Designing a minibinder against chorismate mutase

The target is chorismate mutase from Gammaproteobacteria: MTAIKATLEDLRNEINALDTQLVTLLVKRMHVALSIADLKENSVDAVTAKNRVEAVLGRVSQLAANNNGDEAFIRKIYELIISELTEMQLKKKGLF

The starting binder is: NILDRFDKAEKGQSKDEMFIKLFEIAKRYKAGEFKGKADEAIKALEDFLAELEKSDTFFPTRHAIRKGAEAFIEFVKEEKAAQ

Predicted starting complex, target first:
């Protein structure tokens, strides 16, 4: 055994543990977002919430910067999250 | 089915032109304009998708409309295959 071989397996185990945390938080975020949508006015404009989306994207970009991460990467991830959630919210409310 | 979904959805729509255009294609389809001409319906939806991707529609709305149009294409394909 060498520390290099244990390091590769250790890093793969670390990725798996991170994925557990990521999935757990994403599912919770999705449930919260859908609960928020239930409280919104039943219109496409209220659900799409352009000003709120822009604020969220600005905030997560800043969080990425504060953690020495790639802002463009995080922004792309959140654009996908928001797009999928918006579709779910529109569908749930019968708006599309 | 997707057409029933679109009928229900029309009331809450913003004034976004891409929603309007998609719903108009659905109305033409439901009225029988494409009976026996499923490939023409698919072509119209593919042309719509190309226009959608060039539009100024806000990105989460554009994503939702894209997914709806793609589901509509699949519905047309399924109806064609069943005939």
């Amino acid at each position: 055994m060498t520390a290099i071989k244990a390091t590769l397996e250790d890093l793969r185990n670390e990725i798996n543990a991170l994925d557990t945390q990521l999935v757990t938080l994403l599912v919770k975020r999705m449930h919260v977002a859908l609960s928020i949508a239930d409280l919104k006015e039943n219109s496409v404009d209220a659900v799409t919430a352009k000003n709120r989306v822009e604020a969220v994207l600005g905030r997560v970009s800043q969080l990425a910067a504060n953690n020495n991460g790639d802002e463009a990467f995080i922004r792309k991830i959140y654009e996908l999250i928001i797009s999928e959630l918006t579709e779910m919210q529109l569908k749930k409310k019968g708006l599309f | 089915n997707i057409l029933d979904r679109f009928d229900k959805a029309e009331k809450g729509q913003s004034k976004d032109e891409m929603f309007i255009k998609l719903f108009e294609i659905a109305k033409r389809y439901k009225a029988g304009e494409f009976k026996g001409k499923a490939d023409e319906a698919i072509k119209a939806l593919e042309d719509f998708l190309a226009e959608l991707e060039k539009s100024d529609t806000f990105f989460p709305t554009r994503h939702a409309i894209r997914k709806g149009a793609e589901a509509f294409i699949e519905f047309v394909k399924e109806e064609k295959a069943a005939q």

All structures and binding effects here are model predictions, so experiments might show something different.

Candidate 1. With the starting design as the baseline, F19M/A64R sharply lowers predicted affinity. The binder's Phe19 and Ala64 both lie against the target's Phe96, and Ala64 also meets the target's Glu87. Methionine gives up a flat ring, while arginine brings a long, charged chain into a partly nonpolar spot. Either could be disruptive, but the variant has no reliable modelled structure to check.

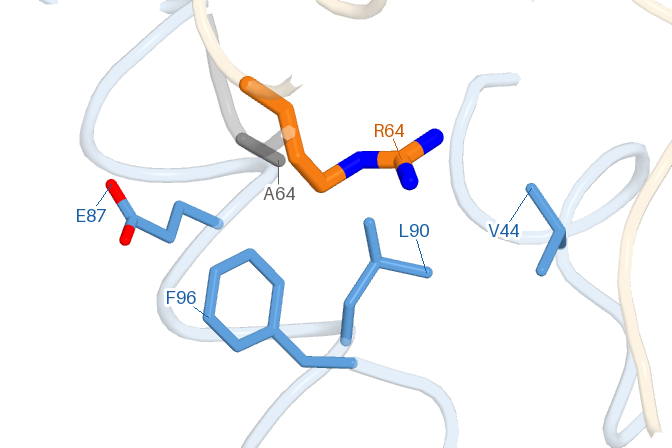
A64R near the target's Val44, Glu87, Leu90 and Phe96, with the old side chain gray, the new one orange and target residues blue. Here and below, any dashes link polar atoms that lie close in one sampled model; the text counts only contacts that most of the models share.

Candidate 2. According to the prediction, R5V/G12Y makes the binder worse at holding the target. Valine removes the binder's Arg5 from beside the target's Lys91, which ought to relieve repulsion between like charges. The binder's Gly12 only grazes target residues Ser43, Val44 and Leu95, and there may be too little room for tyrosine, though the new complex is too uncertain to tell.

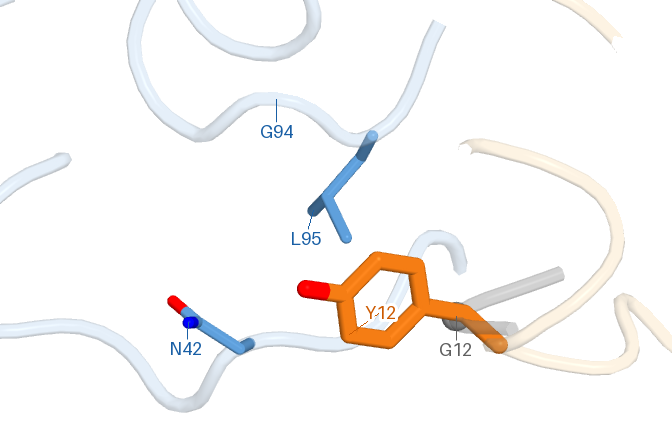
G12Y with the target's Asn42, Gly94 and Leu95.

Candidate 3. With R5Q/K67R, predicted binding comes out about equal to the starting design's. The binder's Gln5 rests against the target's Phe96 instead of Lys91. Where the binder's Lys67 forms a salt bridge with the target's Glu87, arginine's broad charged tip reaches Glu84 as well. Meanwhile, the binder's His63 loses its packing against that glutamate, so gains and losses may cancel. Neither mutation is kept.

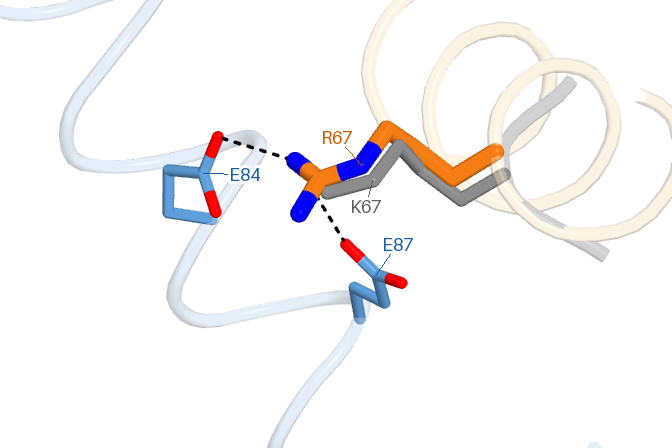
K67R with the target's Glu84 and Glu87.

Candidate 4. Against the same baseline, R5M/K8L/F58W greatly reduces predicted affinity. The first two mutations remove positive charges from the binder's first helix, near the target's Lys91 and Gly94. The third enlarges Phe58, a binder loop residue lying against the target's Lys50 and Val53. Tryptophan may fit poorly there, but no dependable complex emerges and the effects cannot be separated.

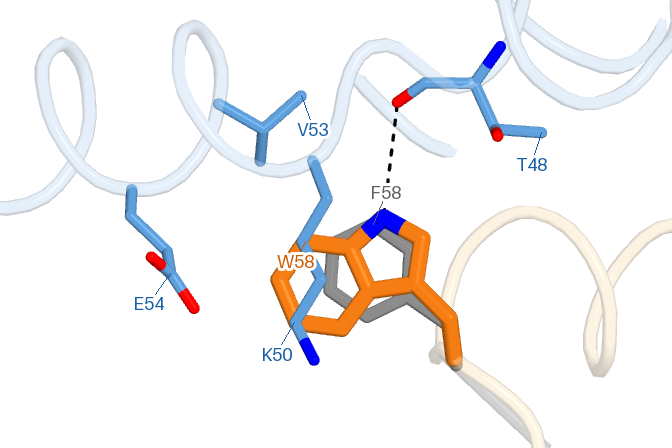
F58W with the target's Thr48, Lys50, Val53 and Glu54.

Candidate 5. The prediction is that F58D/H63R leaves the binder much worse at holding the target. In helix 4, the binder's His63 contacts the target's Ser83 and hydrogen-bonds to Glu84, so arginine looks electrostatically reasonable. Aspartate at binder position 58, however, cannot cover the target's Val53 as a phenyl ring does. That is a plausible cost, although the variant cannot be placed with confidence.

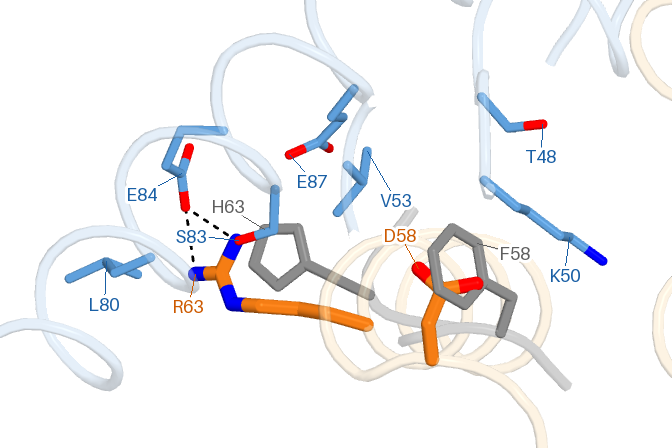
H63R and F58D with the target's Lys50, Val53, Ser83 and Glu84.

Candidate 6. With H63F/K67R, predicted binding is stronger than for the starting design. The binder's Phe63 gives up histidine's hydrogen bond but lies across the target's Leu80 as well as Ser83 and Glu84. The binder's Arg67 again pairs with the target's Glu84 and Glu87. Since K67R brought no net gain in candidate 3, the added nonpolar contact is the likelier cause, though the mutations may cooperate. This becomes the current lead.

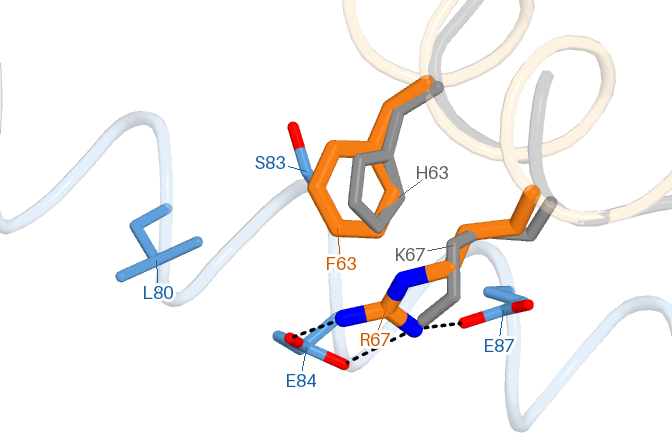
H63F and K67R with the target's Leu80, Ser83, Glu84 and Glu87.

Candidate 7. Relative to the current lead, A9I/Q13W/A64V raises predicted affinity. Like alanine, the binder's Ile9 meets the target's Leu95 and Phe96. The binder's Gln13 has no persistent contact in the lead, whereas Trp13 lies against the target's Val44 and Leu90 and hydrogen-bonds to the Leu95 backbone. The binder's Val64 adds the target's Leu90 to its existing neighbors, Glu87 and Phe96.

Elsewhere, the binder's Arg5 moves away from the target's Lys91, and binder residues Phe6 and Leu22 lose contact with the target's Phe96. Fuller burial of this hydrophobic patch probably outweighs those losses. All three mutations enter the current lead.

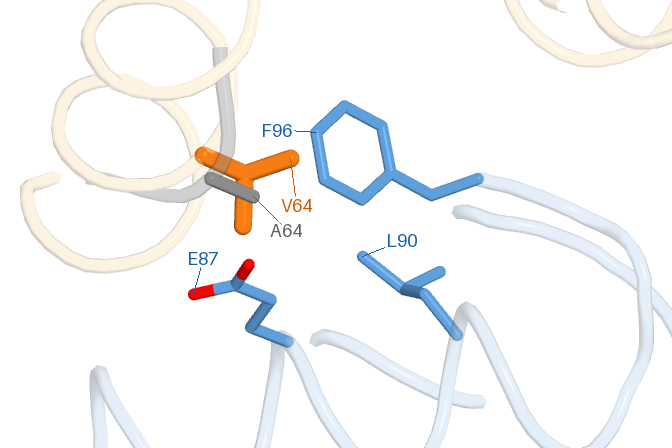
A64V with the target's Glu87, Leu90 and Phe96.

Candidate 8. R67N/G68W is predicted to make the binder far worse at holding the target. Asparagine is too short and lacks the charge to reproduce the binder's salt bridges to the target's Glu84 and Glu87. Tryptophan adds considerable bulk where the binder's Gly68 just brushes the target's Phe96. Lost charge pairing and crowding are both possible, with no trustworthy structure to distinguish them.

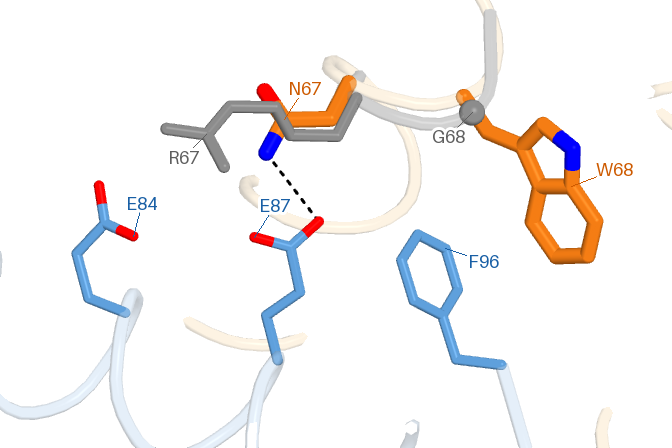
R67N and G68W with the target's Glu84, Glu87 and Phe96.

Candidate 9. With I9L/D16R, predicted binding comes out much weaker than for the current lead. Leucine branches differently from isoleucine, which could alter the fit against the target's Leu95 and Phe96. Arginine reverses the charge of Asp16, a binder loop residue with no lasting target contact. The new arrangement is uncertain, and the old contacts do not explain so large a drop.

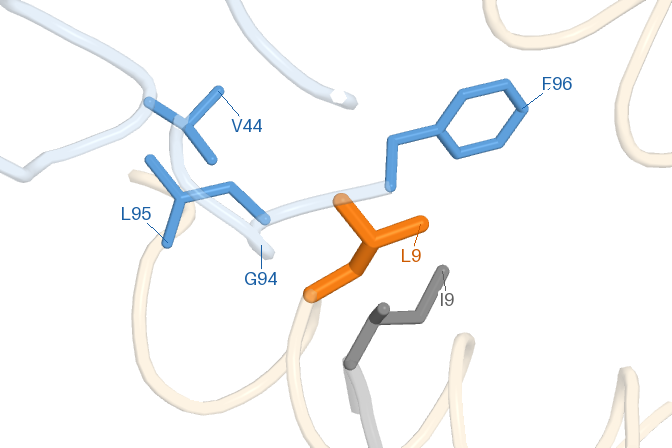
I9L with the target's Val44, Gly94, Leu95 and Phe96.

Candidate 10. Compared with the current lead, F59W/P60S lowers predicted affinity steeply. At the start of helix 4, the binder's Phe59 nestles among target residues Val53, Leu57, Glu79 and Ile82, while the binder's Pro60 meets the target's Thr86. Tryptophan might overfill the first site, and serine offers little nonpolar surface at the second. Both ideas remain conjecture without a reliable complex.

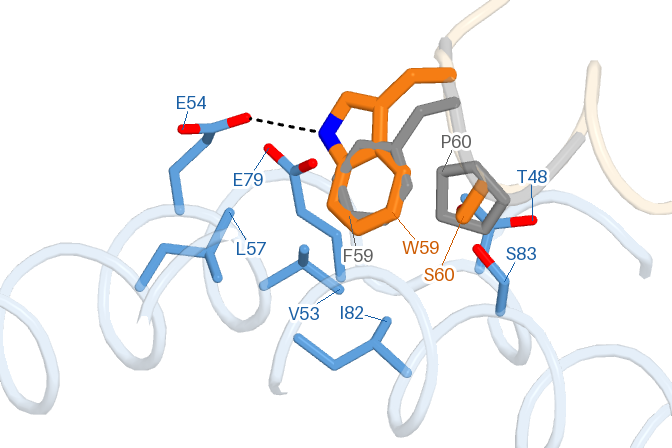
F59W and P60S with the target's Val53, Leu57, Glu79 and Ile82.

Candidate 11. According to the prediction, D16Y/P60V makes the binder better at holding the target. Unlike aspartate, the binder's Tyr16 leans on the target's Val44 and hydrogen-bonds to the Asp45 backbone. The binder's Val60 keeps proline's contact with the target's Thr86 and reaches Val53 too. The binder's Arg67 also settles against the target's Glu87, while the binder's Phe59 loses the target's Ile82. Either mutation could help by covering more nonpolar surface, and both join the current lead.

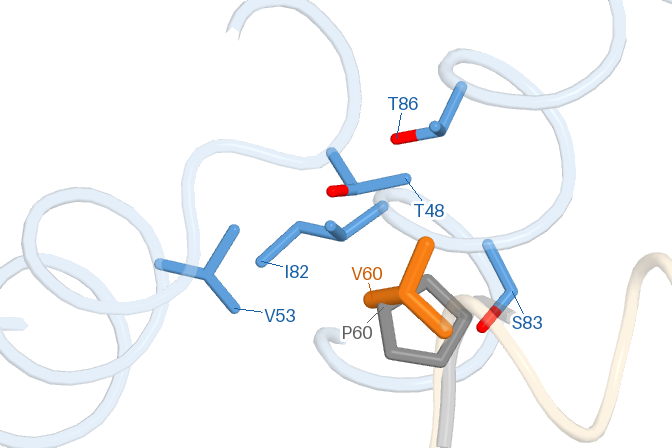
P60V with the target's Val53, Ile82, Ser83 and Thr86.

Candidate 12. With R5Y/V60G, predicted binding falls far below the current lead's. The binder's Tyr5 meets the target's Phe96 more fully than arginine does, but the binder's Gly60 abandons the target's Val53 and Thr86 and only skims Ser83. Binder residues Lys15 and Tyr16 gain polar links to the target's Asp45, and the binder's Phe59 regains the target's Ile82, yet these do not compensate. Glycine may leave a gap and loosen the helix.

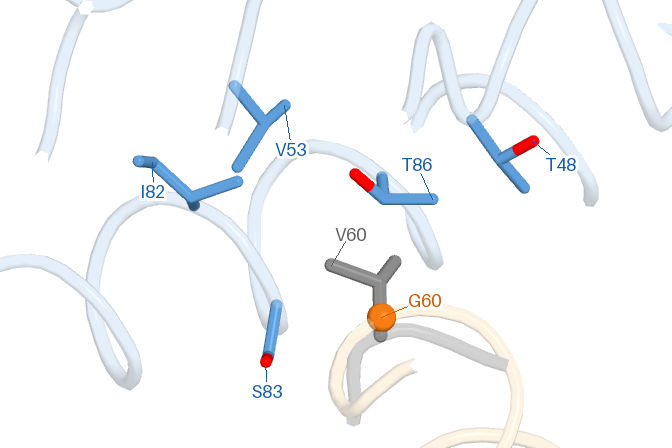
V60G with the target's Val53, Ser83 and Thr86.

Candidate 13. Taking the current lead as the baseline, F19L/F58R/V60E cuts predicted affinity severely. The binder loses one aromatic ring from beside the target's Phe96 and another from beside Lys50 and Val53. Its Arg58 could repel that lysine, and its Glu60 would put a charge where valine meets the target's Val53 and Thr86. These are inferences from the lead, since the variant has no convincing placement.

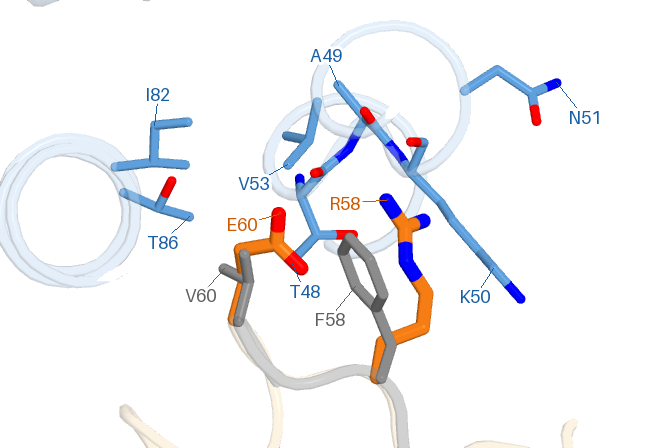
V60E and F58R, with the variant laid onto the earlier design's pose, near the target's Lys50, Val53 and Thr86.

Candidate 14. V60T/F63H is predicted to make the binder worse at holding the target. The binder's Thr60, similar to valine in shape but more polar, keeps the target's Thr86 and trades Val53 for Ile82. The binder's His63 retains the target's Ser83 and hydrogen-bonds to Glu87 but loses Leu80 and Glu84. Although the binder's Phe58 picks up the target's Glu54, the result agrees with candidate 6 in suggesting that nonpolar coverage is worth more here than a hydrogen bond.

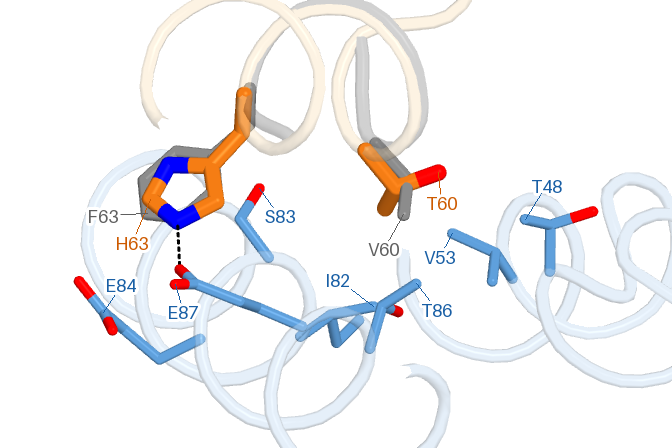
V60T and F63H with the target's Val53, Ile82, Ser83, Glu84, Thr86 and Glu87.

Candidate 15. With F58E/F59K/R67H, predicted binding is far weaker than for the current lead. The binder's Glu58 and Lys59 could in principle pair with the target's Lys50 and Glu79, but they replace the rings covering Val53 and Leu57. Histidine, shorter and mostly uncharged, is also unlikely to maintain the salt bridges to the target's Glu84 and Glu87. No well-defined complex supports any new pairing.

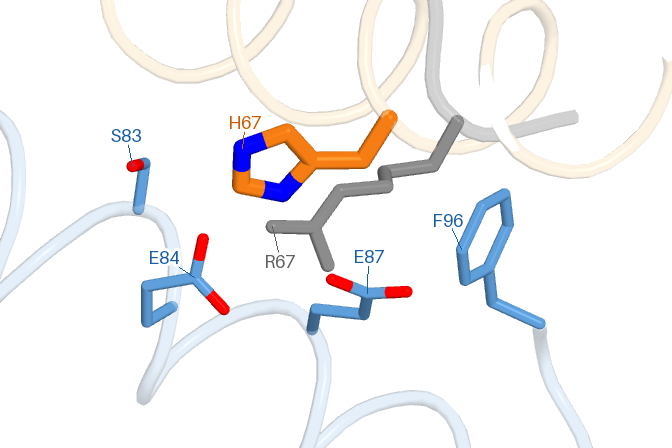
R67H with the target's Ser83, Glu84, Glu87 and Phe96.

Candidate 16. Relative to the current lead, R5W/F58Q/G68L greatly lowers predicted affinity. The binder's Trp5 finds no stable partner. Its Gln58 keeps the target's Lys50 and hydrogen-bonds to the Thr48 backbone, but leaves Val53. The binder's Leu68 meets the target's Phe96 while the binder's Phe19 loses it, suggesting competition for space. A new salt bridge from the binder's Lys15 to the target's Asp45 apparently cannot offset the lost aromatic contacts.

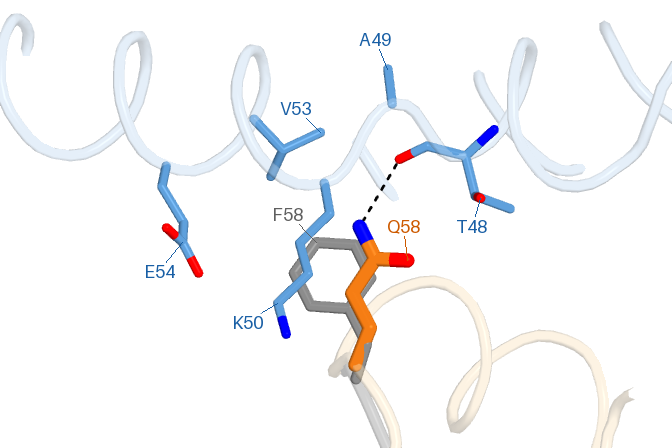
F58Q with the target's Thr48, Lys50 and Val53.

Candidate 17. The model expects Y16W/F59K to make the binder worse at holding the target. The binder's Trp16 lies against the target's Val44 and Asp45 but lacks tyrosine's hydrogen bond to the backbone. The binder's Lys59 forms a salt bridge with the target's Glu79 while giving up Val53 and Leu57. That charge pair is probably a poor exchange for hydrophobic burial, though the lost hydrogen bond may also matter.

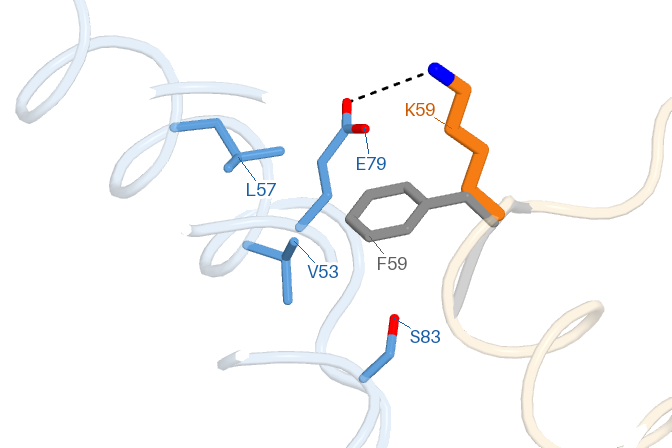
F59K with the target's Val53, Leu57 and Glu79.

Candidate 18. With G12N/Y16H/V60A, predicted binding comes out about equal to the current lead's. Where glycine only brushes the target's Val44, the binder's Asn12 contacts Leu95 and hydrogen-bonds to its backbone. The binder's His16 keeps the target's Val44 and hydrogen-bonds to Asp45, while the binder's Ala60 keeps the target's Thr86 but loses Val53. Binder residues Trp13, Phe58 and Phe59 gain the target's Phe96, Thr48 and Ile82, respectively, perhaps balancing that loss. The current lead stays.

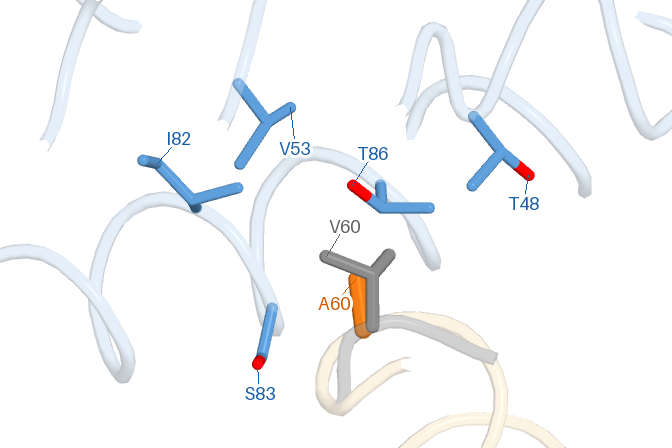
V60A with the target's Val53, Ile82 and Thr86.

Candidate 19. Against the current lead, R5E/I9V/Y16H lowers predicted affinity by a wide margin. The binder's Glu5, like arginine, scarcely reaches the target's Phe96, and the smaller Val9 still meets the target's Leu95 and Phe96. The binder's His16 now only grazes the target's Val44 and Asp45. Losing that grip may contribute, but candidate 18 tolerates the same histidine, so the accompanying mutations probably matter.

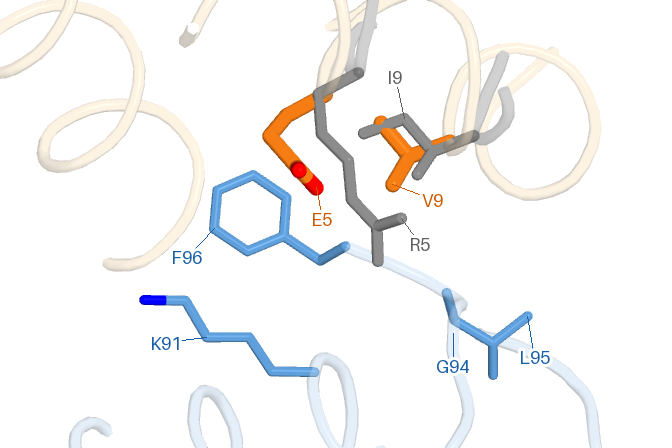
I9V and R5E with the target's Lys91, Gly94, Leu95 and Phe96.

The best design overall is candidate 11, which carries A9I/Q13W/D16Y/P60V/H63F/A64V/K67R. It has a confidently modelled interface and is predicted to bind far better than the starting design.

Its sequence is: NILDRFDKIEKGWSKYEMFIKLFEIAKRYKAGEFKGKADEAIKALEDFLAELEKSDTFFVTRFVIRRGAEAFIEFVKEEKAAQ

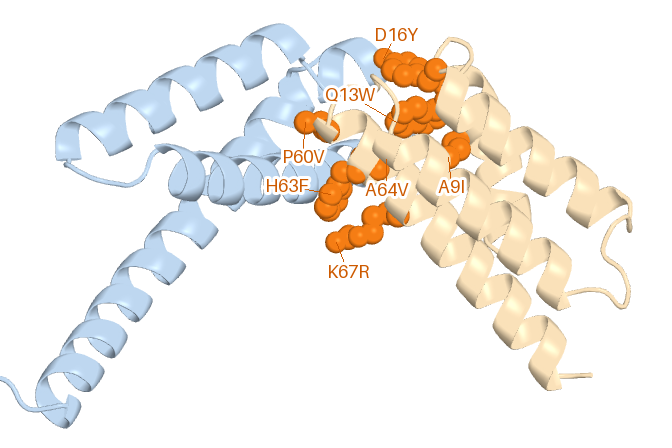
The whole final complex, with the target pale blue, the binder pale orange and side chains that differ from the start as orange spheres.

For this target, the predictions favor well-fitted nonpolar contact across two patches. The first comprises the target's Val44, Leu90, Leu95 and Phe96. The binder covers it with branched side chains at Ile9 and Val64 and aromatic ones at Trp13, Tyr16 and Phe19, with Trp13 and Tyr16 also hydrogen-bonding to the target backbone.

The second patch centers on the target's Val53, Leu57, Leu80 and Thr86. Here the predictions favor phenylalanine at binder positions 58, 59 and 63, and a compact nonpolar residue at 60, where valine serves well and alanine is tolerated in one combination. Alongside it, a long, positive side chain such as the binder's Arg67 suits the target's Glu84 and Glu87.

The predictions argue against trading these rings for polar or charged groups, even when a hydrogen bond or salt bridge results. They also discourage tryptophan at binder position 58 or 59, glycine or a polar residue at 60, removing the charge at 67, and bulky replacements for Gly12 or Gly68. Because every candidate combines mutations, these preferences are better supported as a pattern than at any single position.